Side-chain edits in a nanobody against a DUF2158 protein

The target is a DUF2158 domain-containing protein from Methylobacteriaceae.

Target sequence: MKSPGYTVEEVAAGQFVVRVGSEVAGYISEDGEHPGIWVNEDPNGRLMGRSATREQGAEFLAAWFGAKDET

Starting nanobody, numbered sequentially rather than by an antibody scheme: EVQLLESGGGEVQPGGSLRLSCAASGFTISDYLMSWYRQAPGKQREWVSEINLAGYTFYAESVKGRFTISRDNAKNTLYLQMSSLRAEDTAVYYCAKLDSYTPGDRKYHWGQGTLVTVKP

Predicted complex (target, then binder):
């Protein structure tokens, strides 16, 4: 069971959107400089960190989004 | 102005441990994404680990479970605790501050590097 419900949708080749409810929590793409590593961006395109898998990135973005819902 | 000074590298036997430090000046490390990279001779620089401004940590699969990134905001210092070291961990390790980011174009400040040698 995932605490912060989220969805992941590929919106272009290699580019994924993570949503919490109807809101965009961030974006995930493969790092062109480091193949096999995933780039996790907030909704404004800010690099929030890189992860070893897309799933780890999505879990991070959803949790981060929920933690900063008051901003 | 921005300076990153790595230390703590050295020779260690397989299975050993080292802690790398990166003393930062000219900026507050908790305001930025801070990373460790490494480069072995003849190889491309490889991302190892990073910690974001909120304290979330991230690791390359090859080091997960063996390396721990952390920071001490009072000392403005980034750390990489390395354990269960292997020959393939031999590299120069670099501290990096992400100055700015756009997809496809990232600007970093880099330290000079500190050499870690895992002897056979």

All structures and binding outcomes here are computed predictions, not laboratory measurements.

The first variant makes the edit P103I in the starting nanobody's CDR3, where proline grazes target E41. Computationally, it binds more favorably than the start. Isoleucine also only grazes E41, so the contacts do not explain the gain. This variant becomes the template, the best design so far, on which further edits are made.

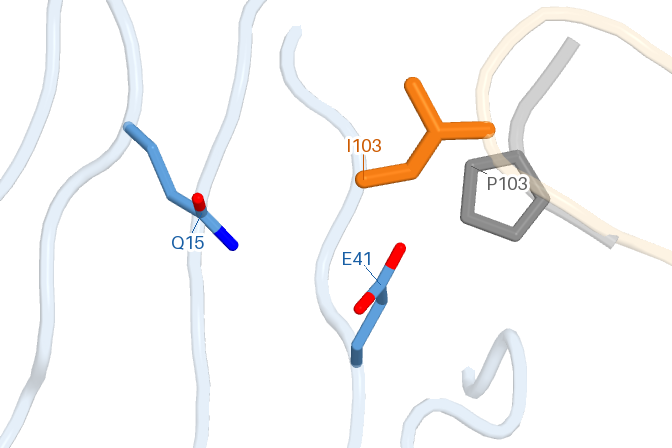
P103I beside target Q15 and E41, with the old side chain gray, the new one orange and target residues blue. Here and below, any dashes link polar atoms that lie close in one sampled model; only those that persist from model to model count as bonds in the text.

The next variant pairs L53H and F58I in CDR2. L53 rests against target R46, and F58 against target M48, G49, R50 and F60. Once the edits are introduced, the predicted interaction weakens greatly. The binder cannot be placed reliably, and the effects of the two edits cannot be separated.

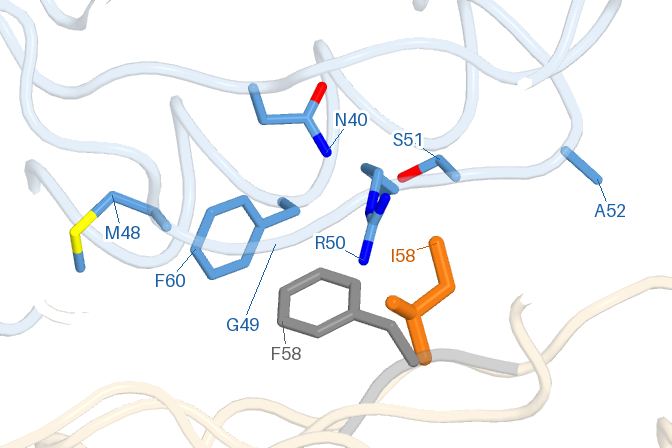
F58I, overlaid on the template's pose, near target M48, G49, R50 and F60.

Y56T and F58W alter neighboring CDR2 aromatics that both touch target F60, with Y56 also meeting target W64. So edited, the binder is expected to bind far less readily. No dependable pose emerges. Threonine may be too small to cover the target's aromatic pair, though tryptophan could share the blame.

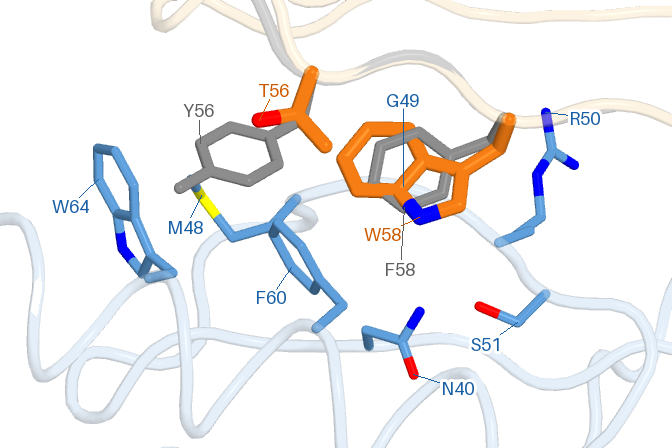
F58W and Y56T, overlaid on the template's pose, near target M48, R50, F60 and W64.

At the same two positions, Y56W and F58M enlarge one ring and replace the other with a flexible chain. Computed binding compares very unfavorably with the template's. The binder shifts: W56 touches target F60 but not W64, M58 lies against target I37, R50, S51 and A52, and binder Y101 loses target E41. The original pair probably helps set the binder's orientation.

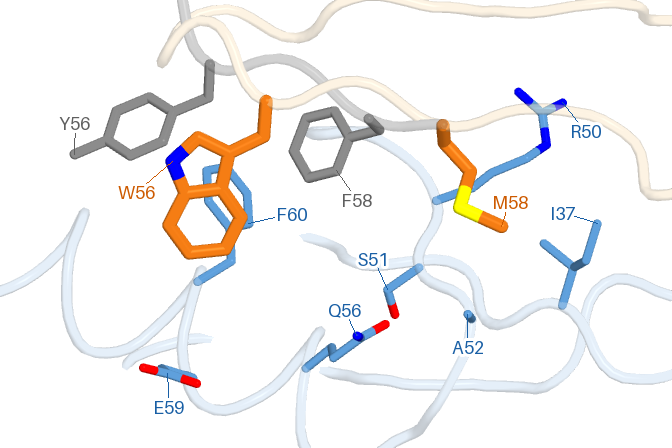
F58M and Y56W with target I37, R50, S51, A52 and F60.

A54Y replaces a CDR2 alanine touching target W64. With it, R106Y replaces a CDR3 arginine that forms salt bridges with target D31 and E33 but sits near the positive target R50. The modelled interaction strengthens, and both edits enter the template. Y54 reaches target M48 as well as W64, while Y106 hydrogen-bonds to target D31 and lies against E33, L47 and R50. Binder Y37 also gains a hydrogen bond to target E33. Broader nonpolar contact and relief of charge repulsion are both plausible causes.

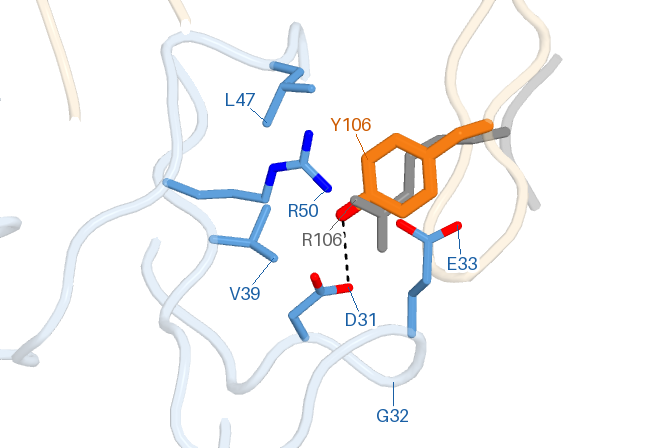
R106Y among target D31, E33, L47 and R50.

L53N makes the leucine beside target R46 polar, while F58Y adds a hydroxyl to the ring over target G49. The binder is now predicted to bind much less readily. Y58 keeps the ring's contacts and hydrogen-bonds to the backbone of target M48, but N53 finds no stable partner, and hydrogen bonds to target E33 and Q56 disappear. The new bond apparently cannot offset the costs.

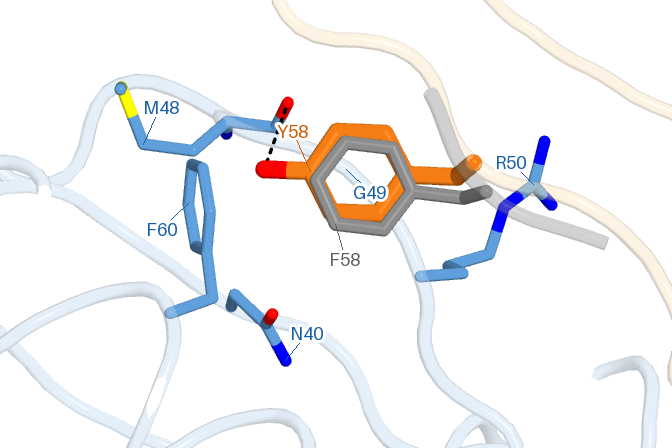
F58Y with target N40, M48, G49, R50 and F60.

N52F replaces the CDR2 asparagine that hydrogen-bonds to the backbone of target M48. Computationally, this variant binds far less favorably than the template. F52 touches M48, but binder Y54 and F58 no longer do. The ring cannot make the backbone bond and probably crowds its neighbors.

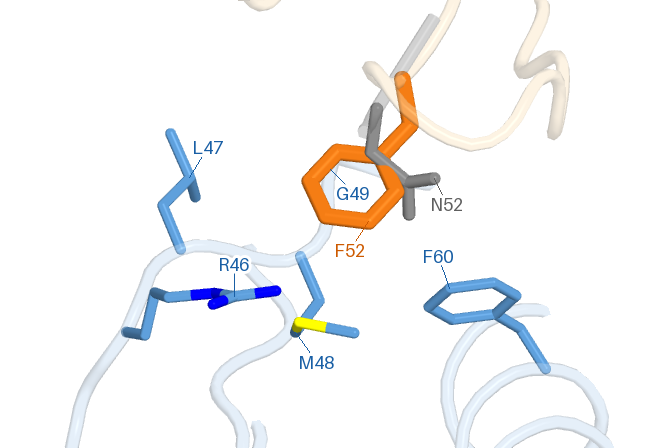
N52F beside target L47, M48, G49 and F60.

Y54A removes the ring lying on target M48 and W64, and Y56F takes the hydroxyl from the ring on target F60 and W64. With both in place, the predicted interaction weakens sharply. A54 retains only W64, F56 keeps both partners, and hydrogen bonds to target E33 and Q56 are lost elsewhere. Either the missing ring or the missing hydroxyl could be responsible.

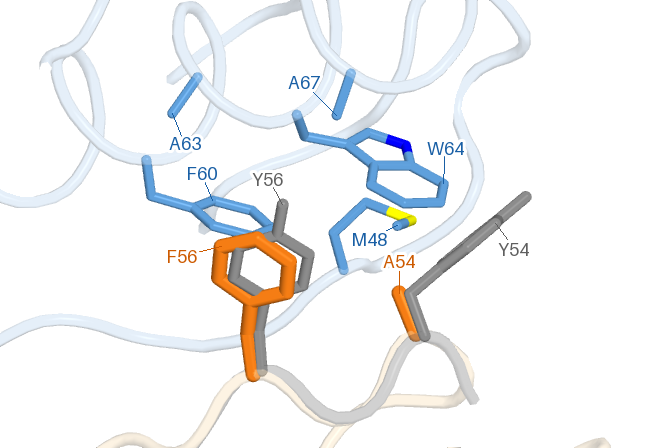
Y56F and Y54A with target M48, F60 and W64.

Y54D and Y101D turn two tyrosines into acids. Y54 covers target M48 and W64, while Y101, in CDR3, touches target V39 and L47 and hydrogen-bonds to E41. The resulting binder is expected to bind less readily. D54 hydrogen-bonds to W64 but leaves M48, and D101 has no lasting contact. Short acids likely cover these surfaces poorly, and target E41 may repel D101.

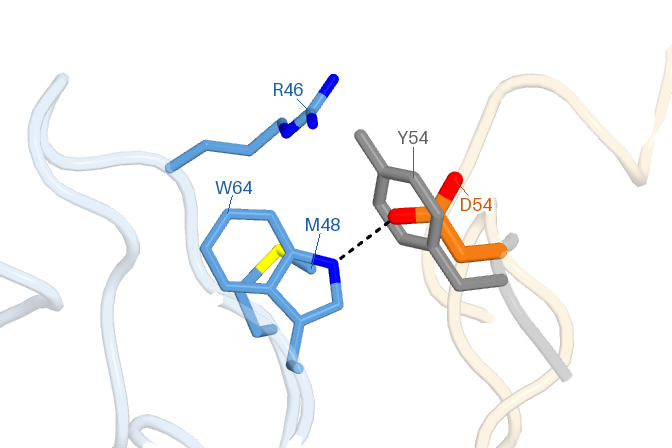
Y54D near target R46, M48 and W64.

L33V shortens the CDR1 leucine against target L47, and Y54I replaces the ring on target M48 and W64 with a branched chain. Computed binding is much less favorable than the template's. The pose is too uncertain to assign contacts, although reduced reach at either site is a reasonable guess.

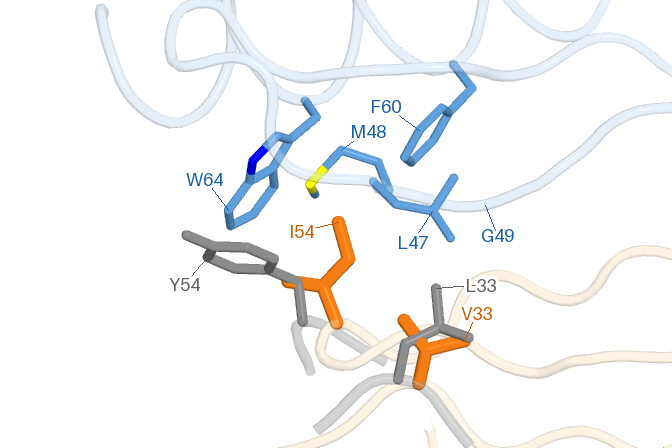
Y54I and L33V with target L47, M48 and W64.

F58Y now appears alone, changing the ring that lies on target M48, G49, R50 and F60. Once it is introduced, the modelled interaction weakens greatly, leaving no trustworthy pose. The hydroxyl is enough to cause this loss, perhaps because a polar group is costly to bury here.

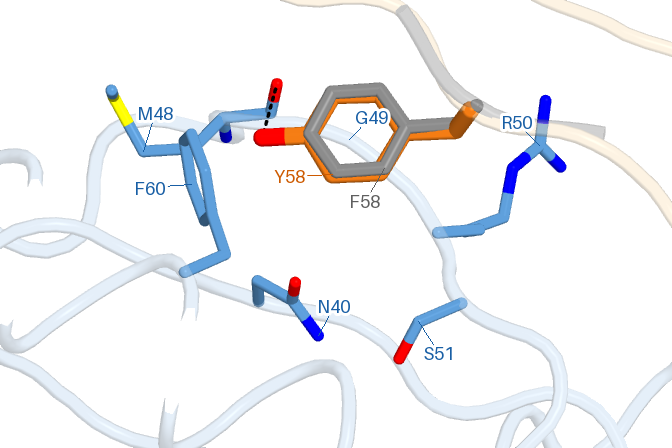
F58Y near target N40, M48, G49, R50 and F60.

F58V puts a small branched side chain in place of the same ring. The binder is predicted to engage the target far less readily. The pose shifts, V58 meets target I37, R50, S51 and A52, and binder N52 loses its bond to the target backbone. As with methionine, removing the ring seems to let the binder slide.

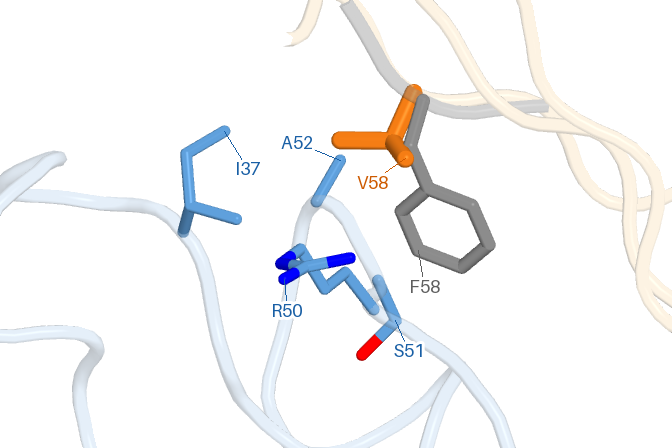
F58V, with the template overlaid on the new pose, near target I37, R50, S51 and A52.

L53D places an acid where leucine touches target R46, and F58W enlarges the ring beside target G49 and F60. Computationally, the pair binds less favorably than the template. Yet D53 forms a salt bridge with R46, and W58 adds contacts with target N40 and S51 and a hydrogen bond to the M48 backbone. These contacts do not explain the decline.

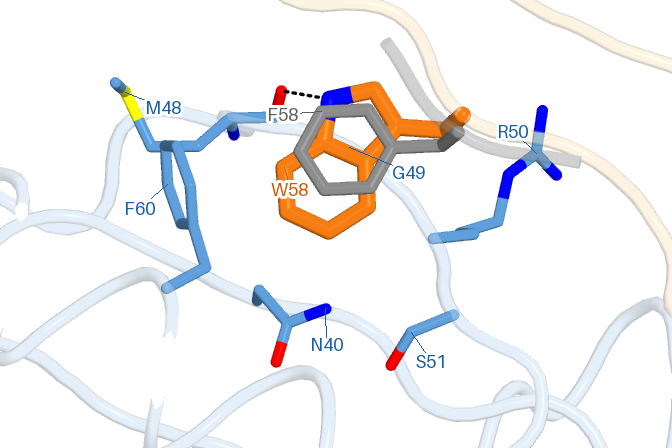
F58W among target N40, M48, G49, R50, S51 and F60.

L53P changes the leucine on target R46, and I103R the isoleucine grazing target E41. With these edits, the predicted interaction strengthens, and both join the template. P53 only brushes R46, while R103 forms a salt bridge with E41 and a hydrogen bond to target Q15. Contacts with target E33 and H34 lapse elsewhere. The charge pairing is a likely benefit, but proline may also help by stiffening CDR2.

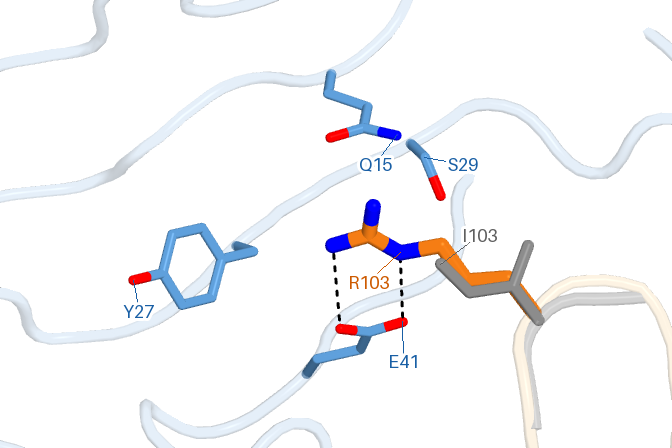
I103R with target Q15, Y27, S29 and E41.

Y54A removes the ring on target M48 and W64, while Y108L removes a CDR3 tyrosine hydrogen-bonded to target R50. The binder is now expected to bind less readily. Neither new residue holds a stable contact, so both losses may contribute.

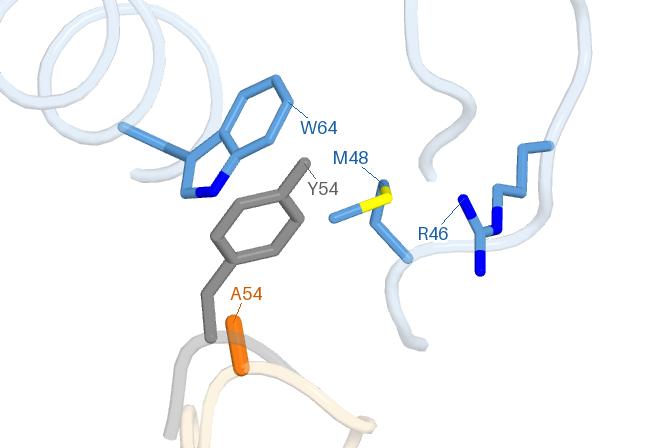
Y54A near target R46, M48 and W64.

P53Q replaces the proline brushing target R46, and Y101L the tyrosine on target V39, E41 and L47. In the computation, this variant binds far less favorably than the template. Q53 still only brushes R46, but L101 disengages and binder R103 loses target Q15. Y101 may therefore support the surrounding loop, though its edit is not isolated.

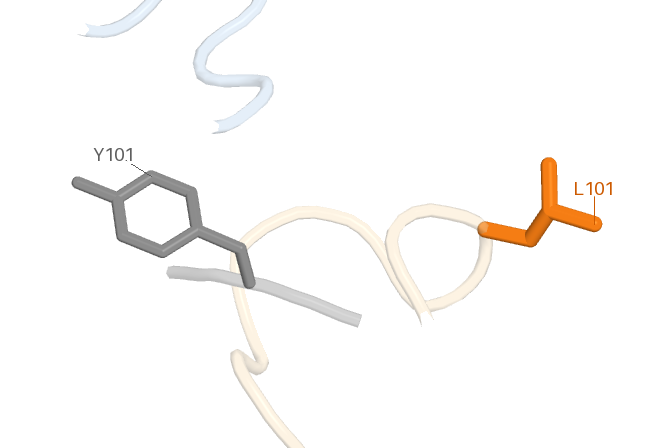
Y101L, with the template overlaid on the new pose.

F58L exchanges the ring on target M48, G49, R50 and F60 for an aliphatic side chain. Once the edit is made, the predicted interaction weakens severely, and no reliable placement remains. Hydrophobicity alone appears insufficient here; a flat ring probably fits better over the target's glycine.

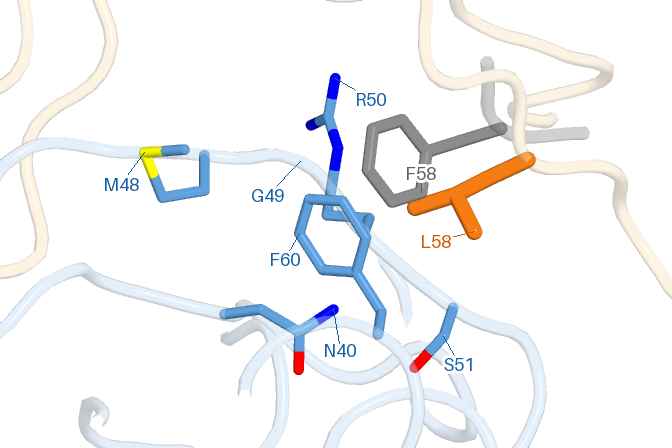
F58L beside target M48, G49, R50 and F60.

Y106H changes the tyrosine that, in the current template, lies against target L47 and R50. The edited binder is predicted to bind less readily. H106 only skims target D31, E33 and R50, suggesting that the smaller, more polar ring cannot maintain the packing with L47.

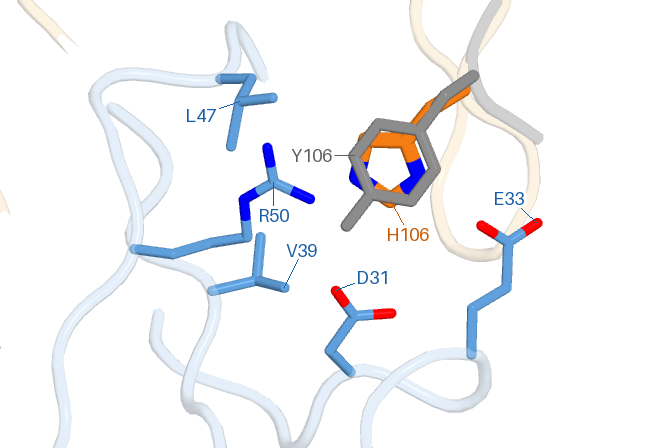
Y106H among target D31, E33, L47 and R50.

F58I and Y106K replace two rings that both touch target R50. Computed binding is far less favorable than the template's, with no credible pose. The loss fits the other edits at position 58, and lysine may also bring back repulsion with R50.

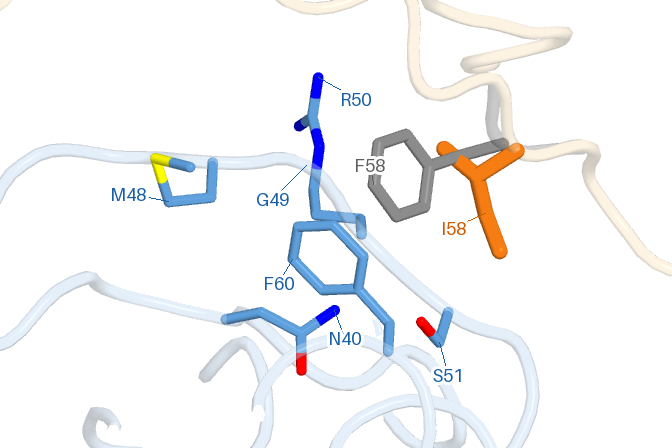
F58I, overlaid on the template's pose, with target M48, G49, R50 and F60.

The best design overall carries L53P, A54Y, P103R and R106Y relative to the start, and its predicted binding is far better.

Final sequence: EVQLLESGGGEVQPGGSLRLSCAASGFTISDYLMSWYRQAPGKQREWVSEINPYGYTFYAESVKGRFTISRDNAKNTLYLQMSSLRAEDTAVYYCAKLDSYTRGDYKYHWGQGTLVTVKP

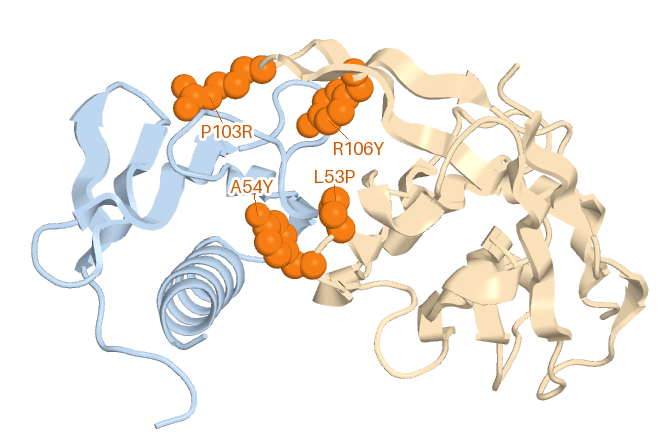
The final complex, with the target pale blue, the binder pale orange and side chains that differ from the start as orange spheres.

The predictions favor a binder whose CDR2 lays aromatic rings across the target's M48 to R50 strand and its helical residues F60 and W64. That means tyrosines at 54 and 56 and, most clearly, phenylalanine at 58, with asparagine at 52 bonding to the strand's backbone. Position 53 needs little contact and accommodates proline.

In CDR3, they favor tyrosine at 101 and arginine at 103 around target E41, and tyrosines at 106 and 108 beside target R50. Binder L33 and L98 cover target L47, while binder Y37, W47 and E50 surround target R50, although of these only L33 is ever varied.

The changes to avoid are replacing F58, even with another aromatic, putting a bulky ring at 52, shrinking the interface tyrosines and, probably, placing positive charge near target R50. An extra hydrogen bond or salt bridge does not by itself ensure better predicted binding.